Substitutions in an antibody Fv against phenylglyoxylate dehydrogenase subunit gamma

The target is the gamma subunit of bacterial NADH-dependent phenylglyoxylate dehydrogenase, or possibly one domain of it. The site spans helices, strands and loops, including both ends of the chain. Every structure and binding effect here comes from computation rather than experiment.

Target sequence: MFQVRIHGRGGQGVVSGAEMLSVAAFLEGRHAQAFPSFGSERTGAPVMAFCRIDDRVIRLREPVLQPDALIIQDSTLLHQVDLFAGLVPGGFILLNSKRPPSALGLASLAEREHPFRLFTLPATEIAMKHVGRPVPNAALLGGFAALTGVIQLGSVVAAIREKFPPAIAEKNMAAAMEAFEMATRTPEPALA

Starting Fv: VH: QITLKESGPTLVKPTQTLTLTCTFSGFSLSLYEIIASWIRQPPGKALEWLASIQYPSLKYNNPSLKSRLTVTKDTSKNQVVLTMTNMDPVDTATYYCARGSGGIYRKYFFDVWGQGTLVTVSS VL: DIQMTQSPSSLSTSVGDRVTITCRASQGVYKLVAWYQQKPGKAPKLLIYATSRLQSGVASRFSGSGSGTDFTFTISSLQPEDVATYFCQQSFNRPLTFGQGTKLEIK

The predicted pose of the binder on its target:
């Protein structure tokens, strides 16, 4: 089972992002579930959503307490929420930010025995460029595909096409593709 | 240097189950996530992707062979194992293991290959 | 499934010549195409990934271009050691699929 916890704020498409991720996994012949955390849906409030992906029927219905990956849609949450709670050793972190991890005070995450795989992506900027709105969810799914390989870019594109009307879908697909390409250019530490 | 080596039988009778093992050297499957894949090539024909496995044990099978394929990872032995049931003479091929690296862009492309093992299926 | 169709199926040319091989995908695959070289009795070797990125340790005479459905692999000046079969591969969607190959020979 692969478990994803998505953090963001109201109005950033957090739940829709989890839903598109689950559709992408379903299109690849997998079992998947996506669901929101309980809480306020007010614009600007912290919001969580969850996505589970497995080769077998998923019977769990509880929050994701030990995620394999985090998608963080708003970097201002770093000072407000314990974002890394329960993240598995060597787990993935995809953070929406135009600043590098060192500028965010996150360099220590790479100094662990099993370092978290932290990547930053300017997903809001990419969304503004292609979609004209600061809703980073589609771009972050493109980056997630590049970072983790859990889903293919083609499945992300197909999930976006199912979610939105055609004209809007094409803009979000372009944002996802640019985010994917940008993430594939990001250097990783060499593996021994 | 990272290397992959396929091992297993070179001759299998029709209806038998083939088990192939890919052993990684110079790279730890317990410390690093990679996509390990099995790819075959019948004599004189195109390469065919069979299956892949990734941390945390996510598995991907070619739909045309899905019910016949099982792929597993044993991180303690640094090995990936392919099991293919109900072998037929048309399955005669060179079987390769290959790696999509833990790097972001290399997950989708095979940058390290084993030498391959020819498996002949005949009576 | 995404079909990858290579052209030509075989090619015979002279040392020093420019070689061009094309690959067409049955649907858009963005930039997710790789090119492999395979010599007789050997495993494939990755030359080009993500359409145009040169793999480490690969000679600069090899290059790739294209997007969407149409992709081109080029050897700028053919060398004797380049005699091999060349394959394209897409990784946009599973199943991952390969072209049927182009056999390159020297006259």
């Amino acid at each position: 089972m692969f478990q994803v916890r998505i953090h963001g704020r109201g109005g950033q498409g957090v739940v829709s992002g989890a839903e598109m991720l689950s559709v992408a996994a379903f299109l690849e012949g997998r079992h998947a579930q996506a669901f929101p955390s309980f809480g306020s849906e007010r614009t600007g409030a912290p919001v969580m959503a969850f996505c589970r992906i497995d080769d077998r029927v998923i019977r769990l219905r509880e929050p994701v307490l030990q995620p394999d990956a985090l998608i963080i849609q708003d970097s201002t949450l770093l000072h407000q929420v314990d974002l890394f709670a329960g993240l598995v050793p060597g787990g993935f972190i995809l953070l929406n930010s135009k600043r590098p991890p060192s500028a965010l005070g996150l360099a220590s995450l790479a100094e662990r025995e099993h370092p978290f795989r932290l990547f930053t992506l300017p997903a809001t900027e990419i969304a503004m460029k292609h979609v004209g709105r600061p809703v980073p969810n589609a771009a972050l799914l493109g980056g997630f595909a590049a970072l983790t390989g859990v889903i293919q870019l083609g499945s992300v594109v197909a999930a976006i096409r199912e979610k939105f009307p055609p004209a809007i879908a094409e803009k979000n697909m372009a944002a996802a593709m640019e985010a994917f390409e940008m993430a594939t250019r990001t250097p990783e530490p060499a593996l021994a | 240097q990272i290397t992959l080596k396929e091992s297993g039988p070179t001759l299998v009778k029709p209806t038998q189950t083939l088990t192939l093992t890919c052993t990684f050297s110079g790279f730890s499957l317990s410390l690093y996530e990679i996509i390990a894949s099995w790819i075959r090539q019948p004599p004189g024909k195109a390469l065919e992707w069979l299956a892949s496995i990734q941390y945390p044990s996510l598995k991907y099978n070619n739909p045309s062979l899905k019910s016949r394929l099982t792929v597993t990872k044993d991180t303690s032995k640094n090995q990936v194992v392919l099991t293919m049931t109900n072998m037929d003479p048309v399955d005669t091929a060179t079987y390769y293991c290959a790696r999509g690296s833990g790097g972001i862009y290399r997950k989708y492309f095979f940058d390290v290959w084993g030498q391959g093992t020819l498996v002949t299926v005949s009576s | 499934d995404i079909q990858m169709t290579q052209s030509p199926s075989s090619l015979s040319t002279s040392v020093g010549d420019r070689v061009t091989i094309t690959c067409r995908a049955s649907q858009g695959v963005y930039k997710l195409v790789a090119w492999y070289q395979q010599k007789p009795g050997k495993a494939p070797k990755l030359l080009i990934y993500a359409t145009s990125r040169l793999q480490s340790g690969v000679a600069s005479r090899f290059s790739g271009s294209g997007s969407g459905t149409d992709f081109t692999f080029t050897i700028s000046s053919l060398q004797p050691e380049d005699v091999a079969t060349y394959f394209c591969q897409q990784s946009f969607n599973r199943p991952l699929t390969f072209g049927q190959g182009t056999k390159l020979e020297i006259k």

Numbering is sequential along each chain, with no antibody scheme, and binder residues are marked VH or VL. Each round is compared with the parent sequence, meaning the best design up to that point.

Round 1 puts alanine in place of VL Phe92. Under this substitution, predicted binding is worse. In the parent, the ring rests on target Leu153 and Gly154, and the backbone hydrogen bonds to that of Gly154. The variant cannot be placed reliably, so lost hydrophobic packing is a likely cause but only an inference.

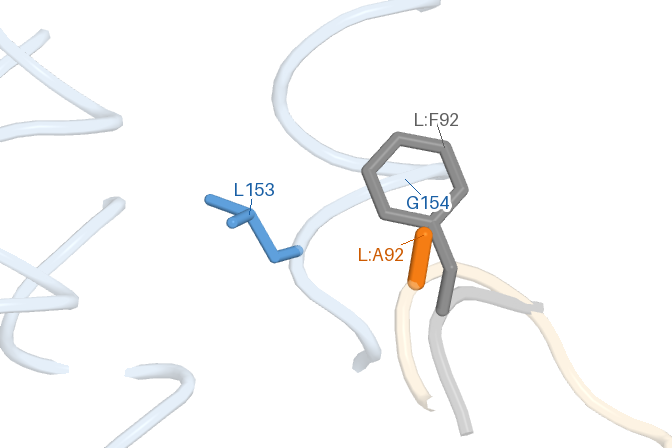
Alanine in place of VL Phe92, with the old side chain gray, the new one orange, and target Leu153 and Gly154 blue. Dashes in these pictures mark polar contacts in a single prediction; only those that persist from model to model count as bonds in the text.

Round 2 tries tyrosine in place of VL Leu32. Computed binding after this change is worse than that of the parent sequence. Leucine lies against target Leu153 and Phe180, a greasy pair that suits an aliphatic side chain. A larger ring with a hydroxyl may fit poorly, though there is no trustworthy pose to confirm it.

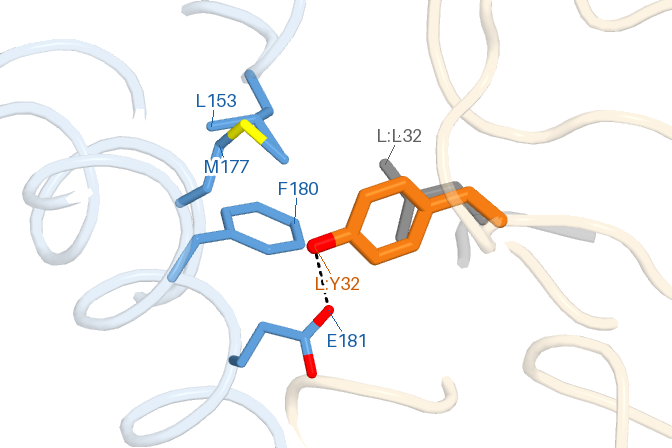
Tyrosine in place of VL Leu32, beside target Leu153, Met177, Phe180 and Glu181.

Round 3 combines arginine in place of VL Tyr30, histidine in place of VL Phe92 and tyrosine in place of VL Arg94. So, variant versus parent: the variant is predicted to bind more weakly. The two original rings cover target Leu153, Gly154 and Met177, while VL Arg94 forms a salt bridge with target Glu28 and a hydrogen bond to the Gly149 backbone. Both packing and charge pairing could suffer, but the variant's position is uncertain and no single change can be blamed.

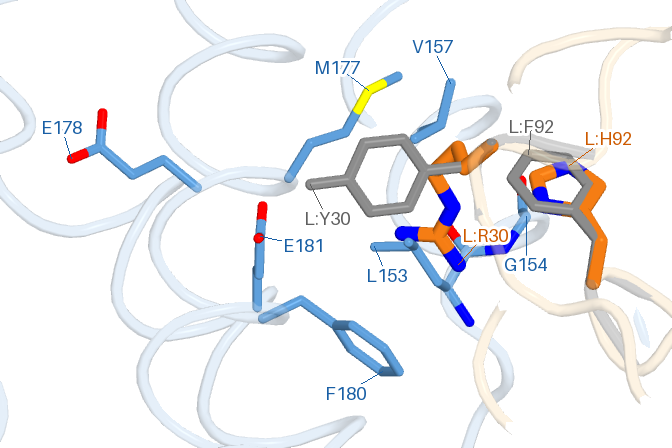
Arginine in place of VL Tyr30 and histidine in place of VL Phe92, laid onto the parent's pose near target Leu153, Gly154 and Met177.

Round 4 has arginine in place of VH Leu58, glutamine in place of VH Tyr105 and tyrosine in place of VL Arg53. My reading of the prediction is that this set weakens binding. In the parent, VH Leu58 touches target Arg30 and Val150, VH Tyr105 touches Thr184, and VL Arg53 sits against the like-charged Arg185. The set might relieve one repulsion while creating another at target Arg30, but no dependable pose emerges. The starting Fv remains the parent.

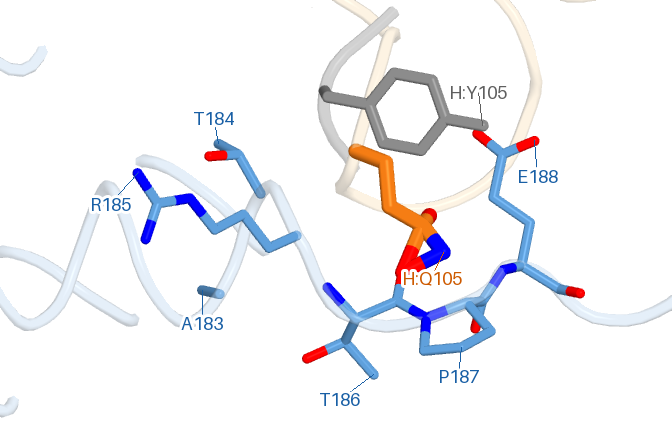
Glutamine in place of VH Tyr105, with target Ala183 through Glu188.

Round 5 puts aspartate in place of VH Ser57. In its presence, modelled binding appears greatly enhanced, and this becomes the parent sequence. Either residue only grazes target Asp55, so direct contact does not explain the gain. Next door, VH Tyr55 gains packing and a hydrogen bond with target Asp68, and VH Pro56 reaches target Met1. Perhaps aspartate favors a CDR-H2 shape that presents those neighbors better.

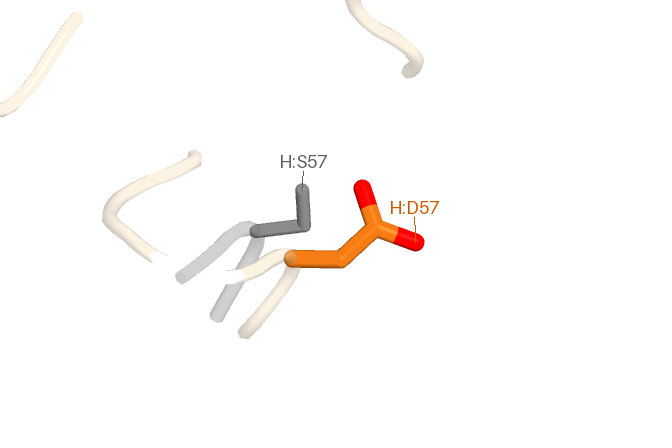
Aspartate in place of VH Ser57, with no target residue close enough to draw.

Round 6 tests leucine in place of VH Tyr108. With leucine present, the Fv's grip is expected to hold about steady. Tyrosine hydrogen bonds to the backbone of target Ala145 and lies against Gly149 and Gln152, whereas leucine merely brushes Gln152 and Phe180. VL Arg53 also loses its bond to the target Thr184 backbone. Those contacts seem dispensable here, but with no gain, tyrosine stays.

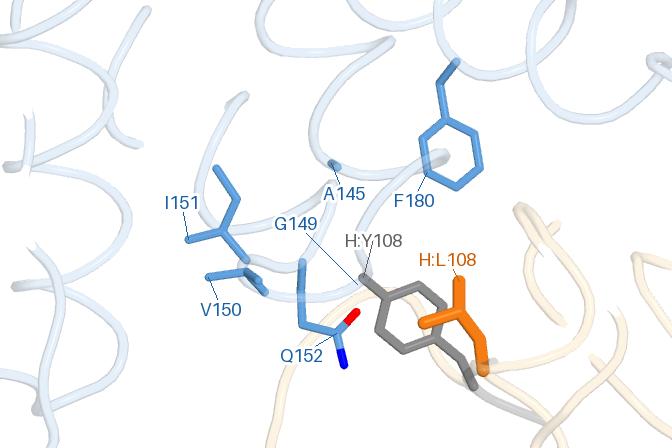
Leucine in place of VH Tyr108, near target Ala145, Gly149, Gln152 and Phe180.

Round 7 puts aspartate in place of VL Asn93. Under this substitution, predicted binding is far worse. The neutral amide rests on target Gly154, while the similarly sized carboxylate ends up near target Glu28, making repulsion the natural suspect. CDR-H2 also loses packing on target Met1 and Asp54, and new contacts elsewhere with target Arg117 and Thr148 evidently do not compensate.

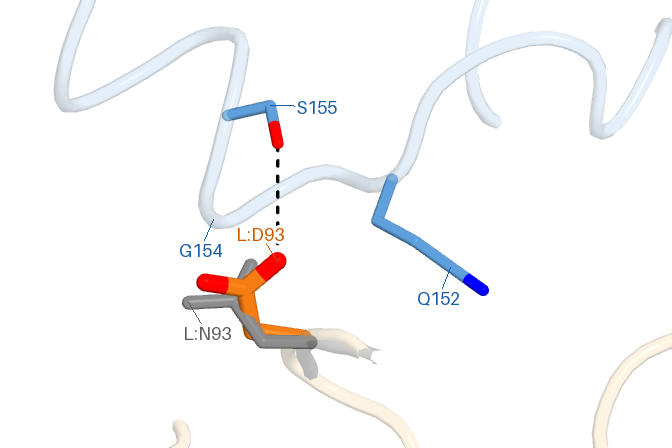
Aspartate in place of VL Asn93, beside target Gln152, Gly154 and Ser155.

Round 8 tries glycine in place of VH Ser101. Computed binding afterward is better than that of the parent, so glycine is carried forward. Serine hardly reaches target Leu191, and glycine has no lasting target contact at all. The contacts offer no explanation, although glycine's backbone freedom may help CDR-H3 settle.

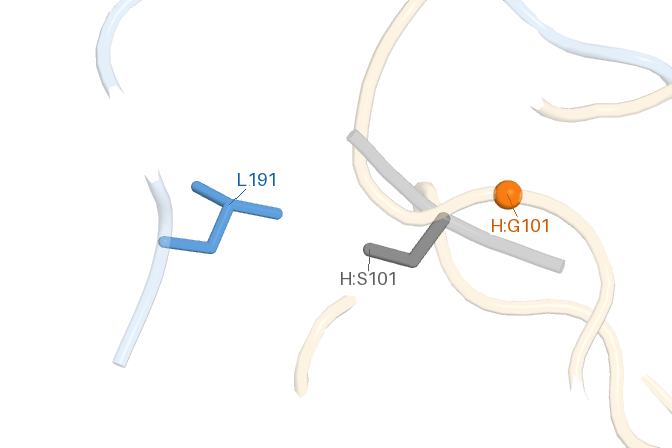
Glycine in place of VH Ser101, near target Leu191.

Round 9 puts asparagine in place of VH Asp57. Variant versus parent, then: the two are predicted to bind about equally, and aspartate stays. Both just skim target Asp55. The advantage over serine therefore probably owes little to negative charge, and may reflect the shape or turn preferences that aspartate and asparagine share.

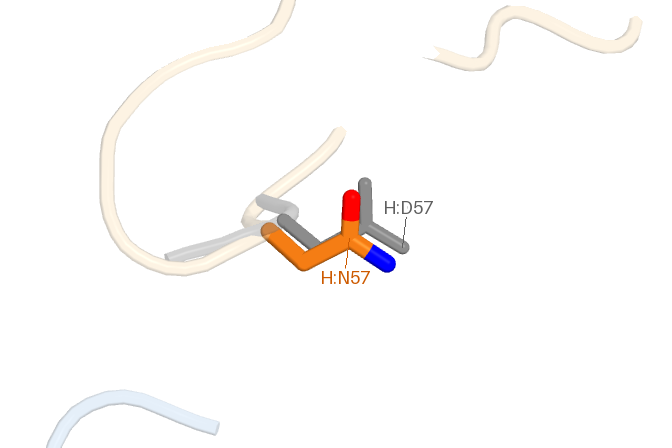
Asparagine in place of VH Asp57, with no target residue near enough to show.

Round 10 combines aspartate in place of VH Phe27, glycine in place of VH Tyr105 and phenylalanine in place of VL Tyr30. Going by the prediction, I expect this set to strengthen binding greatly, and all three enter the parent sequence. VH position 27 has no stable target contact on either side of this change. VH Gly105 trades packing on target Thr184 for a backbone-to-backbone hydrogen bond with Ala146, suggesting a closer approach by the loop. VL Phe30 keeps the packing on target Leu153, Met177 and Glu181 but gives up a hydrogen bond to Glu181.

Elsewhere, the backbones of VH Tyr32 and VH Lys59 gain bonds to target Arg117 and Asp55 respectively, VH Ile104 reaches target Ala183, and VH Tyr55 leaves target Phe2. This round alone cannot divide the credit.

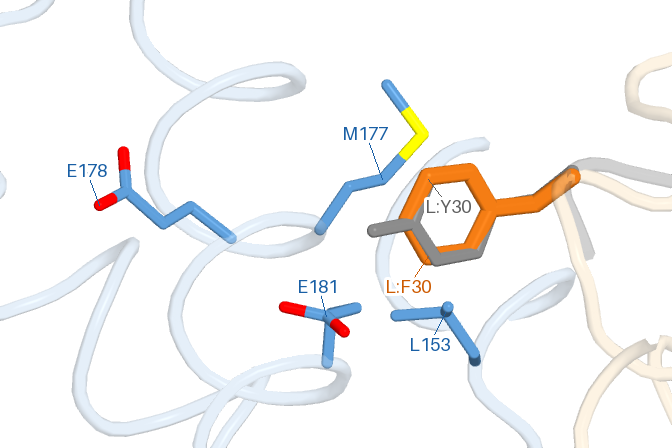
Phenylalanine in place of VL Tyr30, with target Leu153, Met177, Glu178 and Glu181.

Round 11 tests methionine in place of VH Gly105. In its presence, modelled binding appears sharply diminished. Methionine lies on target Thr184, as tyrosine does, and the backbone bond to Ala146 disappears. Neighboring contacts shift too: despite some gains, VH Arg106 and VH Tyr108 lose their bonds to the backbones of target Thr186 and Gly149. This isolates position 105 and suggests that a bulky side chain keeps the loop from seating closely.

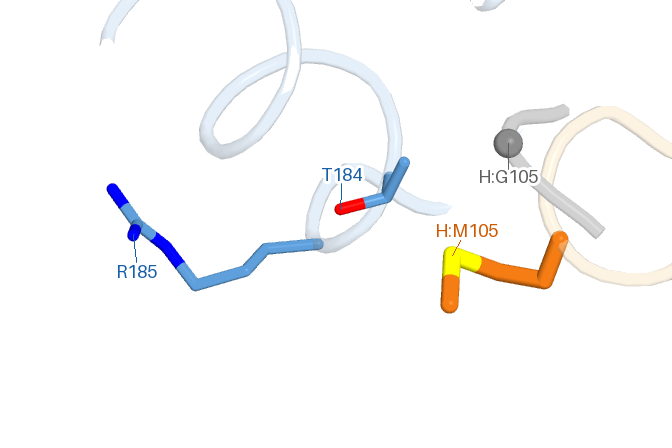
Methionine in place of VH Gly105, with the old binder laid onto the new pose beside target Thr184 and Arg185.

Round 12 puts leucine in place of VH Ile104. With this swap, the hold on the target is predicted to stay much the same. Both isomers contact target Phe119, Leu147 and Ala183, with leucine exchanging Ala146 for Thr186, and VH Tyr32 loses its bond to target Arg117. This hydrophobic patch seems to accept either branching pattern. Isoleucine is retained.

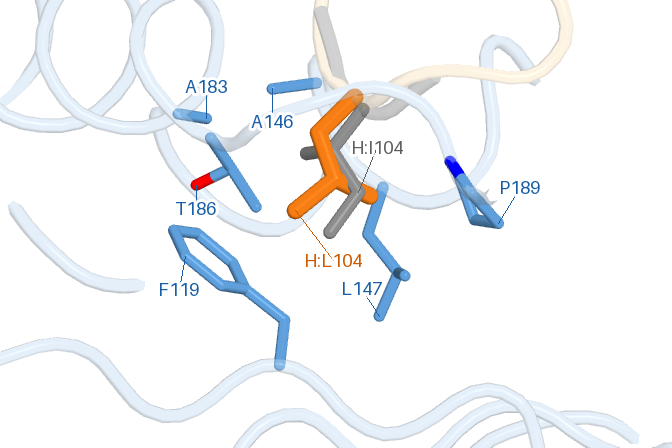
Leucine in place of VH Ile104, among target Phe119, Ala146, Leu147, Ala183 and Thr186.

Round 13 has valine in place of VH Ile35, leucine in place of VH Tyr55 and arginine in place of VH Gly105. Under these substitutions, computed binding is far worse. The shorter valine loses target Gly149. Leucine cannot keep tyrosine's hydrogen bond to target Asp68 and moves to target Phe2 and Phe92. Arginine rests on target Thr184 without the Ala146 backbone bond. That echoes methionine at this position, although any of the three changes could contribute.

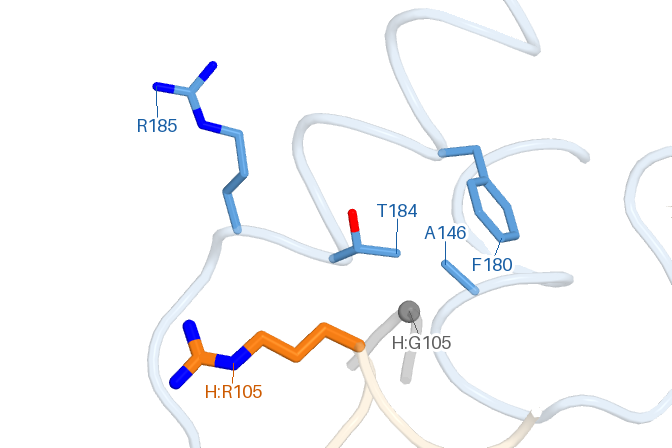
Arginine in place of VH Gly105, near target Ala146, Phe180, Thr184 and Arg185.

Round 14 tries histidine in place of VH Gly102. Predicted binding after the change is on par with that of the parent, which is kept. Glycine's backbone bond to target Glu188 gives way to glancing contact with Glu188 and Leu191. Unlike VH position 105, this spot apparently has room for a sizable side chain.

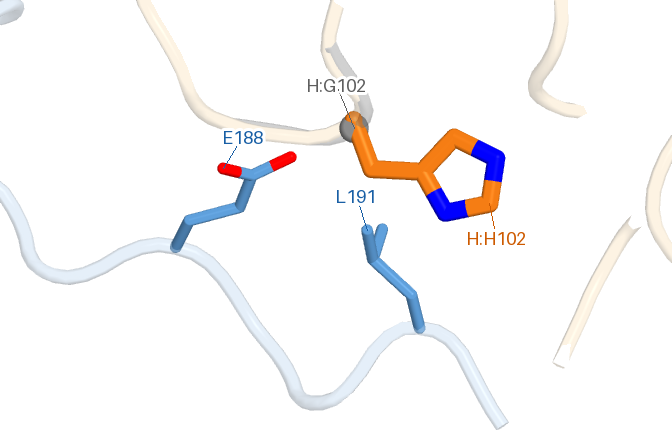
Histidine in place of VH Gly102, beside target Glu188 and Leu191.

Round 15 puts tyrosine in place of VH Lys59. So, against the parent sequence: modelled binding is about the same, and lysine stays. Both residues bond to target Arg30 and Asp55 through their own backbone, which probably explains the tolerance. The bond from VH Tyr32 to target Arg117 again drops out at no clear cost.

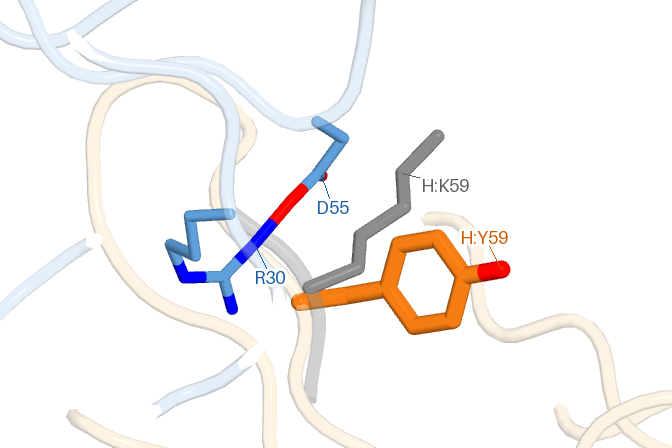
Tyrosine in place of VH Lys59, with target Arg30 and Asp55.

Round 16 tests leucine in place of VH Pro56. My expectation from the model is that binding is essentially unchanged, so proline remains. Leucine keeps target Phe2 and exchanges Met1 for Asp68, while VH Tyr55 loses its hold on Asp68. VH Gln54 switches its hydrogen bonding from target Thr148 to Arg30, Gly149 and Val150. The gains and losses may simply cancel.

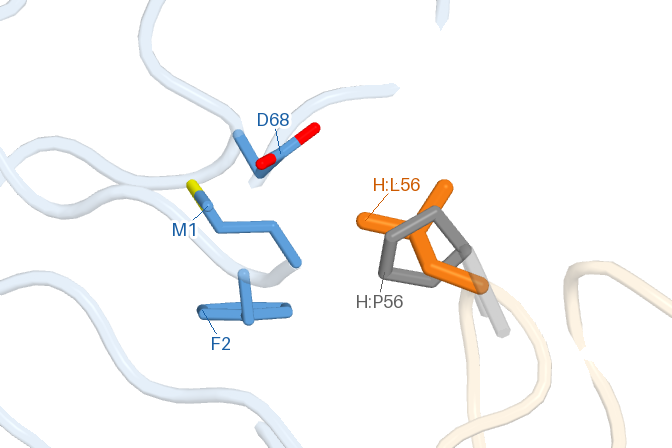
Leucine in place of VH Pro56, near target Met1, Phe2 and Asp68.

The best design overall comes from round 10 and carries VH Asp27, Asp57, Gly101 and Gly105 together with VL Phe30. It is predicted to bind far better than the start, with a confidently modelled interface.

Final Fv: VH: QITLKESGPTLVKPTQTLTLTCTFSGDSLSLYEIIASWIRQPPGKALEWLASIQYPDLKYNNPSLKSRLTVTKDTSKNQVVLTMTNMDPVDTATYYCARGGGGIGRKYFFDVWGQGTLVTVSS VL: DIQMTQSPSSLSTSVGDRVTITCRASQGVFKLVAWYQQKPGKAPKLLIYATSRLQSGVASRFSGSGSGTDFTFTISSLQPEDVATYFCQQSFNRPLTFGQGTKLEIK

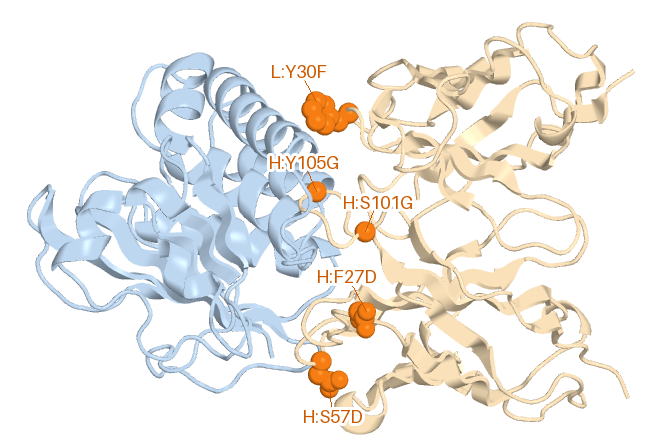
The whole final complex, with the target pale blue, the binder pale orange and the side chains that differ from the start as orange spheres.

For this target, the predictions favor hydrophobic VL side chains around target Leu153, Met177 and Phe180: an aromatic ring at VL 30, leucine at VL 32 and phenylalanine at VL 92. Near target Glu28 they favor neutral VL Asn93, alongside the salt bridge from VL Arg94, though that arginine is never tested alone.

In VH, they favor a branched hydrophobic residue at 104 against target Phe119 and Leu147, and glycine at 105 for backbone pairing with target Ala146. Glycine at VH 101 and aspartate or asparagine at VH 57 seem to help indirectly, while VH 56, 59, 102 and 108 each tolerate the one alternative tried. The predicted liabilities to avoid are bulk at VH 105, negative charge at VL 93, tyrosine at VL 32 and loss of the ring at VL 92.